# Side-chain swaps in a minibinder against a Strongyloidea leucine-rich repeat protein

The target, a leucine-rich repeat-containing domain protein from Strongyloidea: MASRIADAAQTCEFKASLGIRGDLASSSCELRISKLVNLEYLELGDNRIKKIENLDTNCNIVRLFLGANQIRKIENLDNLKKIEVLSLPANAITVVEGVSSLSTLREIYLAQNGVQSTSGLENLSNLEILDFNYNRLNKVQGIRHLKKLTDFWAKNNKLEDWQVFDELVELPYLNLVYLENNPFSEVQDYRAKAIRLLPQITRLDSTQCRDPSLLKAPVLV

The starting 89-residue minibinder: MPTLPPVPDANVEVEVRRNGEPVGRFLFLDDSQLEFYLRHAEDFYPDDPGAVEVVRLAAAALAEQLVANGRPRVVVARVGDYVLRIRRR

This is the structural model for those sequences.
Amino acid sequence: MASRIADAAQTCEFKASLGIRGDLASSSCELRISKLVNLEYLELGDNRIKKIENLDTNCNIVRLFLGANQIRKIENLDNLKKIEVLSLPANAITVVEGVSSLSTLREIYLAQNGVQSTSGLENLSNLEILDFNYNRLNKVQGIRHLKKLTDFWAKNNKLEDWQVFDELVELPYLNLVYLENNPFSEVQDYRAKAIRLLPQITRLDSTQCRDPSLLKAPVLV
Amino acid sequence: MPTLPPVPDANVEVEVRRNGEPVGRFLFLDDSQLEFYLRHAEDFYPDDPGAVEVVRLAAAALAEQLVANGRPRVVVARVGDYVLRIRRR
Repeated sequence: MASRIADAAQTCEFKASLGIRGDLASSSCELRISKLVNLEYLELGDNRIKKIENLDTNCNIVRLFLGANQIRKIENLDNLKKIEVLSLPANAITVVEGVSSLSTLREIYLAQNGVQSTSGLENLSNLEILDFNYNRLNKVQGIRHLKKLTDFWAKNNKLEDWQVFDELVELPYLNLVYLENNPFSEVQDYRAKAIRLLPQITRLDSTQCRDPSLLKAPVLV
Repeated sequence: MPTLPPVPDANVEVEVRRNGEPVGRFLFLDDSQLEFYLRHAEDFYPDDPGAVEVVRLAAAALAEQLVANGRPRVVVARVGDYVLRIRRR
């Protein structure tokens, strides 16, 4: 029954302008999310949601958490003009789409989906965190413009070619990278080579690889 | 993820004791999931400041040990009355 983000009836405190965490499957609540026009935070993880919908009036959402559902398509988010965090881990998404109007996004989490391409991020120049852990990426393209990116997470993918480093080296504020458990990372000298190719980072695969106090600030043009 | 189901494939376990008594156990998929919760704990446990504090302490302790010691299989951190045992596979 909780197959949608609906006008689900849930008794939630009027703290809805601050945030709501909901369990759609167990609620007999008459609360309709669409009436909560001041809502800034919405967390609906693990609710068997199949389709993103019914958020047209919730234009003040800043953070949206929809992890552990059954969502196949990113859609119906165009009215979220203030959104900064979109979290969709553990769904069934195979294409990054439906985010082109969300230019305010700072963080996207897509871990544990079936994403095969990094396309679709052309308008998201404010992104600071990209999480593609546990997906099906075999190459990384079209992210050089993400000049604010500090975090790129793509462990457990299908990356065989080292070309991803040509994209990442262009990101001046990149600091934490996850790339372990990819075909290219199985070679003995993977860590040393990756660290050499990304002089700006201080952490690779969780572990510090450079003392941040010894790095010079990037020269801005 | 805020309403995490049990994670049968969890690779990071955080066991929390206070004055020797077990007070919590948290299961995470991996270190990157813990990074996520370090950044968003208040959004997932808005009505449980104790849980927020424990998750923050666990994330900070794990990050500190990863910086200093690589990727140890067990990290023990002590913060006030709390002892956190962080175990990974």

The site lay across the target's strands and adjoining loops, mixing aromatics (Phe65, Tyr109, Trp153, Tyr178) with charges (Arg63, Asp151, Lys155, Arg203). The binder met it mainly through helix 1 and its flanking loops. All structures and changes in binding described here were computed, and none was measured.

## Variant 1: S32T

S32T, in binder helix 1, was predicted to be harmless but no improvement. Threonine kept serine's hydrogen bond to target Asn133 and its packing against Trp153 and Tyr178, so the extra methyl apparently added little. The starting design remained the running best.

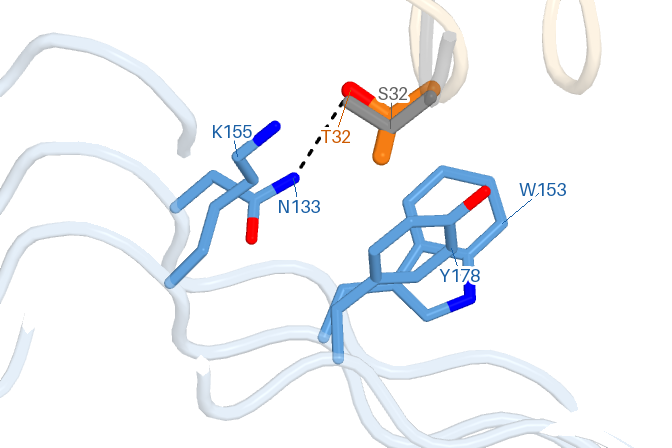
S32T, with the old side chain in gray, the new one in orange, and target Asn133, Trp153, Lys155 and Tyr178 in blue. Dashes in these pictures mark polar contacts in a single prediction; the description keeps to bonds found in a majority of the models.

## Variant 2: V67F

V67F, in helix 2, was expected to enhance affinity. Valine had only grazed target Gln208, whereas phenylalanine lay against Arg203 and Ser206 and made a backbone-to-backbone hydrogen bond with Gln208. The ring's longer reach probably outweighed losses in the shifted pose, including binder Arg71's salt bridge to target Glu180. The swap was kept.

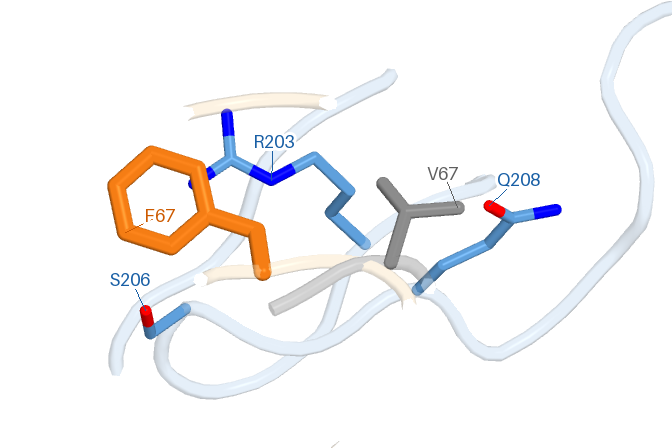
V67F beside target Arg203, Ser206 and Gln208.

## Variant 3: A58G

With A58G, also in helix 2, predicted binding was stronger. Neither residue had a steady target contact, which suggests an indirect effect. The pose shifted, giving binder Ser32 a backbone hydrogen bond to target Tyr178 and bringing binder Glu35 against target Leu176. Gly58 was carried forward.

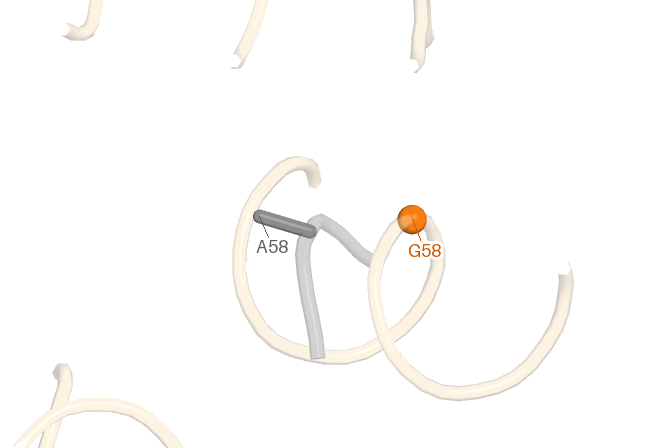
A58G, with the old binder laid onto the new pose and no target residue close enough to draw.

## Variant 4: P72V

The loop swap P72V was strongly disfavored by the calculation and was dropped. Neither side chain steadily touched the target, yet binder Ser32 and Arg71 lost hydrogen bonds to target Tyr178 and Thr207, respectively. Proline's rigid backbone may have held the loop in a useful shape.

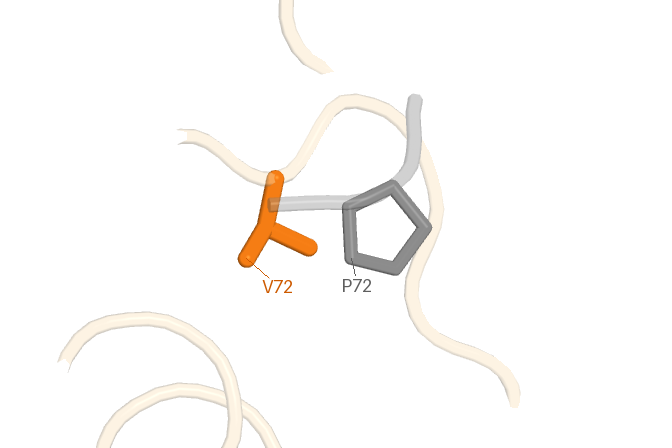
P72V, with no target residue near enough to show.

## Variant 5: F67V

F67V restored the original valine and was expected to reduce affinity. The packing on target Arg203 and Ser206 disappeared, as did the backbone bond to Gln208. Binder Arg71 regained its salt bridge to target Glu180, but that was apparently too little compensation. Phe67 stayed.

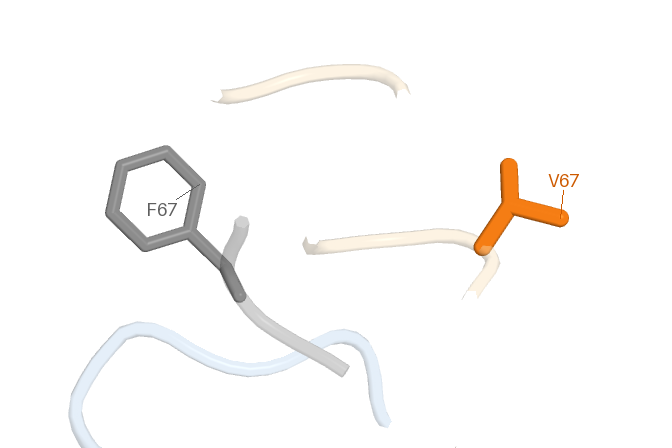
F67V, with the old binder overlaid on the new pose and no target residue within drawing range.

## Variant 6: D30E and F67Y

Together, D30E and F67Y were predicted to be very harmful and were discarded. Binder Asp30, just before helix 1, had hydrogen-bonded to target Tyr134 and paired with Lys155, while binder Phe67 had rested on target Arg203 and Ser206. The variant could not be placed reliably, so the longer acid, the added hydroxyl or both could have been responsible.

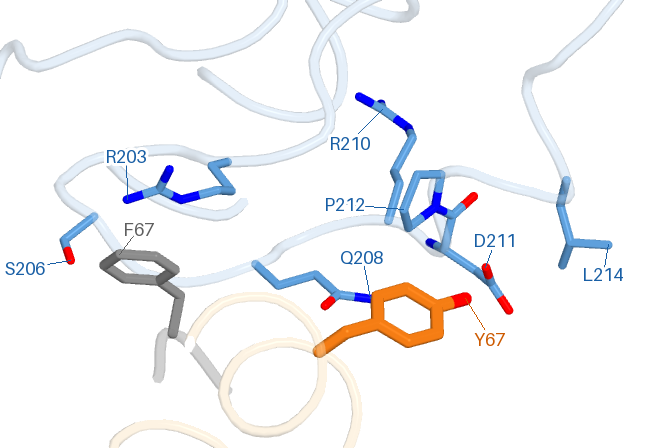
F67Y laid onto the earlier design's pose, with target Arg203, Ser206, Gln208, Arg210, Asp211, Pro212 and Leu214.

## Variant 7: E64D

E64D, in helix 2, left predicted binding about the same. Glutamate had merely brushed target Gln208, and the shorter aspartate made no lasting contact, so there was probably little to lose. The running best kept Glu64.

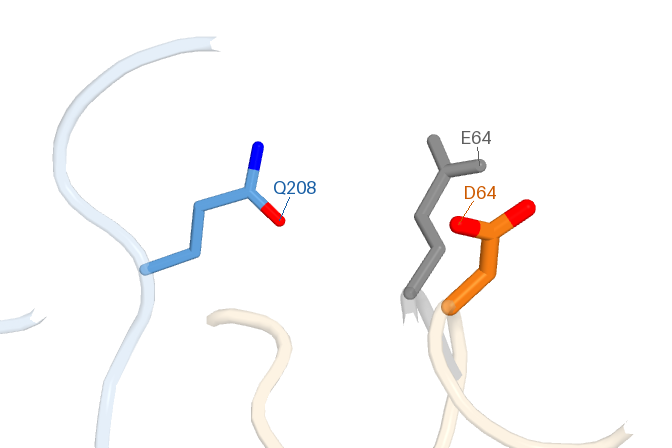
E64D near target Gln208.

## Variant 8: R17L and G70P

The calculation favored R17L, in strand 1, combined with G70P, in the loop after helix 2. Neither position had a steady target contact before or after. Binder Asn69 and Arg71, however, now packed against target Thr207, replacing Arg71's hydrogen bond there. Proline may have stiffened that loop, but neither swap was tested alone, so credit cannot be assigned. Both joined the running best.

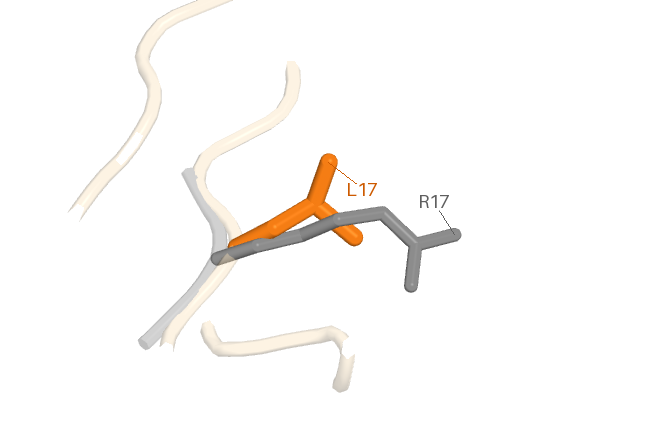
R17L, with no target residue close enough to appear.

## Variant 9: R71E

Predicted binding was weaker with the loop swap R71E. Arginine had leaned on target Thr207. Glutamate found no steady partner, and binder Asn69 lost its Thr207 contact too. Arginine's length or charge may have supported this edge of the interface, and it was retained.

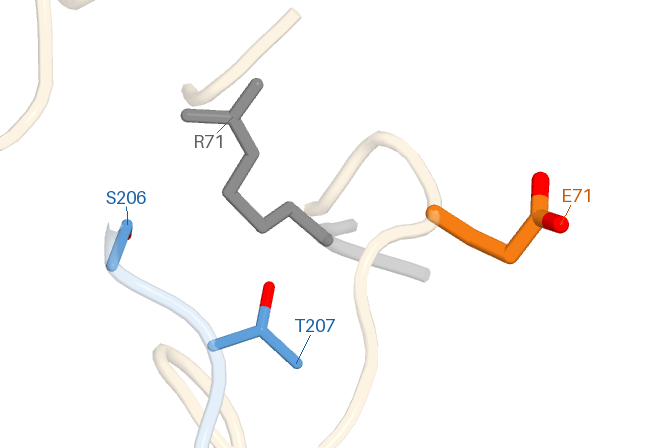
R71E with target Ser206 and Thr207.

## Variant 10: R39D

R39D, in helix 1, was expected to reduce affinity sharply and was not kept. Arginine had packed against target Ile129 and formed a salt bridge with Asp151. No dependable pose emerged for the variant, but a short acid facing another acid would plausibly trade attraction for repulsion.

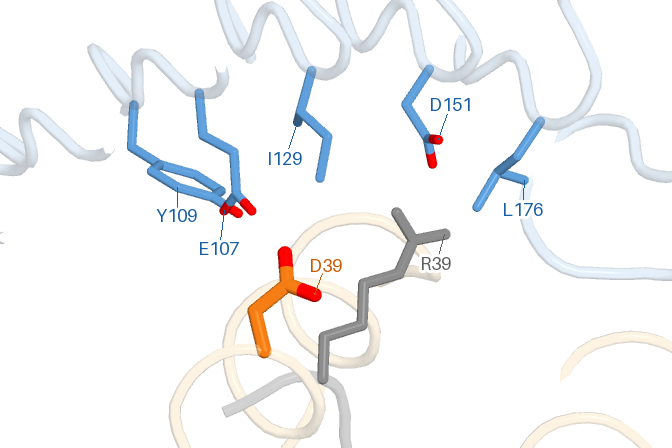
R39D placed on the earlier design's pose, with target Glu107, Tyr109, Ile129, Asp151 and Leu176.

## Variant 11: E42R and A61R

Pairing E42R, in the loop after helix 1, with A61R, in helix 2, made predicted binding much weaker. Binder Glu42 had lightly touched target Arg63, and arginine put a like charge beside it. Position 61 had no steady contact either way, but binder Phe67 lost its packing on target Arg203 and its backbone bond to Gln208. Either swap could have done the damage, and neither was adopted.

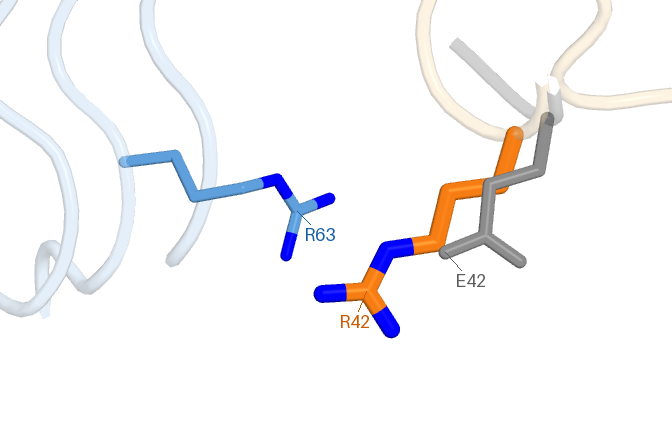
E42R next to target Arg63.

## Variant 12: A68P

A68P, just past helix 2, was predicted to be very harmful. Both residues only skimmed target Thr207, so the local contacts did not explain the result. Proline may have distorted the backbone, and farther away binder Ser32 lost its backbone bond to target Tyr178. Ala68 stayed.

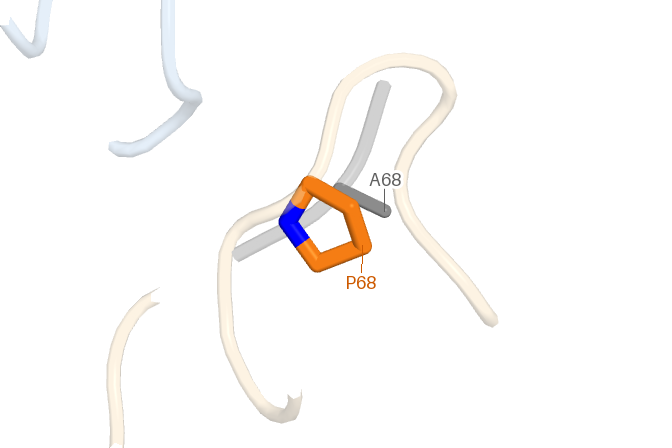
A68P, with no target residue in drawing range.

## Variant 13: R39H

The calculation strongly disfavored R39H. Histidine still touched target Ile129 but lost the salt bridge to Asp151, while binder Ser32 lost its packing on target Trp153 and its backbone bond to Tyr178. Taken with R39D, this suggested that the position needed a long, positively charged side chain. Arg39 was retained.

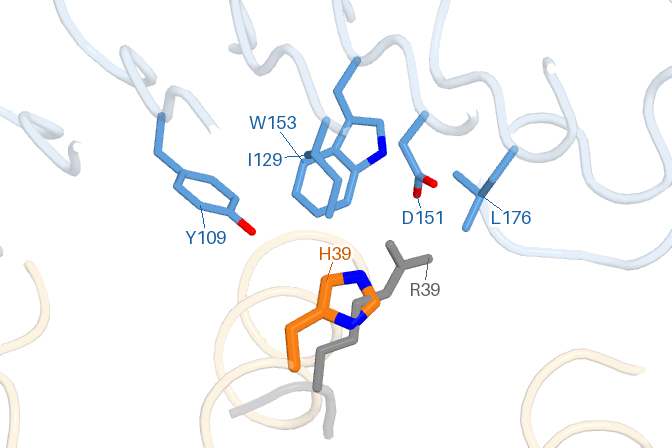
R39H among target Tyr109, Ile129, Asp151, Trp153 and Leu176.

## Variant 14: D43Q

D43Q, in the loop after helix 1, was expected to leave affinity essentially unchanged. Aspartate had packed against target Tyr41 and paired with Arg63, whereas glutamine, in a shifted pose, lay against target Phe65. That new packing may have offset the losses, which included contacts from the binder's N-terminus. The running best did not change.

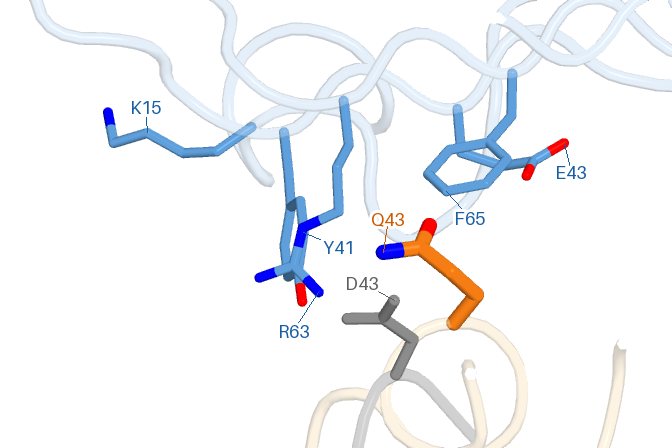
D43Q with target Lys15, Tyr41, Glu43, Arg63 and Phe65.

## Variant 15: D43I

D43I, at the same position, was predicted to be helpful and was carried forward. Isoleucine gave up the salt bridge to target Arg63 but packed against the target's Tyr41, Glu43 and Phe65. As the pose shifted, binder His40 also reached Phe65. This partly aromatic patch seemed to suit a branched hydrophobic side chain better than either polar one.

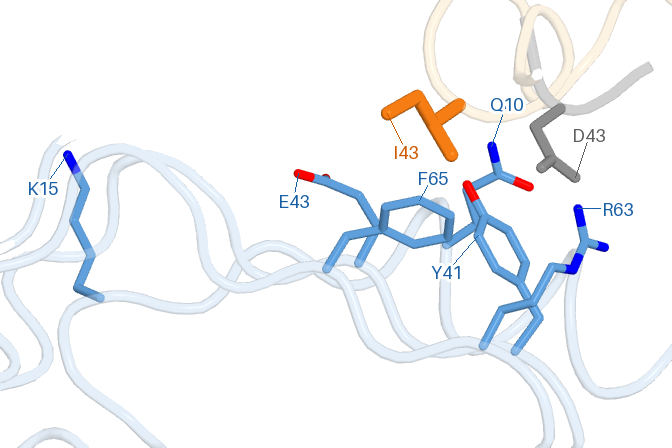
D43I with target Gln10, Lys15, Tyr41, Glu43, Arg63 and Phe65.

## Variant 16: A61R

On its own, A61R made predicted binding far weaker and was rejected. Neither residue steadily contacted the target, but binder Phe67 again lost its packing on target Arg203 and its backbone bond to Gln208, and binder Arg71 left target Thr207. The bulky, charged side chain may have displaced helix 2. It could therefore account for variant 11, leaving the effect of E42R unknown.

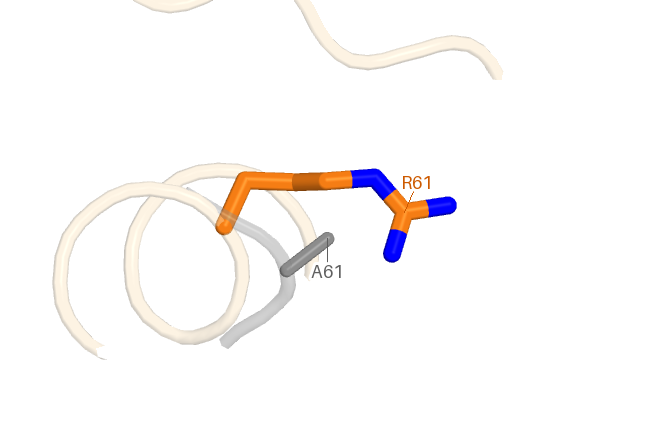
A61R, with no target residue near enough to draw.

## The final design and what the predictions favor

The overall best was variant 15, carrying R17L, D43I, A58G, V67F and G70P: MPTLPPVPDANVEVEVLRNGEPVGRFLFLDDSQLEFYLRHAEIFYPDDPGAVEVVRLGAAALAEQLFANPRPRVVVARVGDYVLRIRRR

Its predicted binding was far stronger than that of the starting design, and its interface was modelled with confidence.

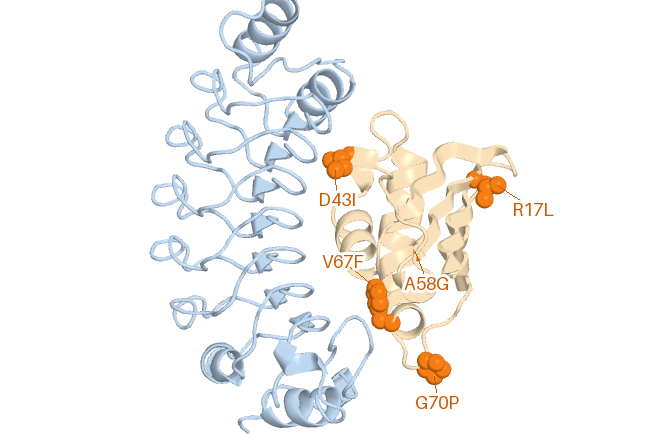
The final complex, with the target in pale blue, the binder in pale orange and the side chains that differ from the start as orange spheres.

The predictions favor an interface centered on helix 1, with a long positive side chain at binder position 39 facing target Asp151. A small hydroxyl residue suits position 32, beside target Asn133 and Trp153. Binder Asp30 and Glu35 paired with target Lys155 and Arg203, and binder Phe36 and His40 met target Phe65 and Tyr109, although none of these binder residues was varied alone.

On the flanks, the calculation favors hydrophobic packing, with isoleucine at 43 against target Tyr41 and Phe65, and phenylalanine at 67 against target Arg203. It also prefers arginine at 71, beside target Thr207. Away from direct contact, it favors binder Gly58, Ala61 and Pro72, plus Leu17 and Pro70 as a pair. The predictions argue against acids at 39 or 71, histidine at 39, arginine at 61, proline at 68, valine at 67 or 72, and D30E combined with F67Y.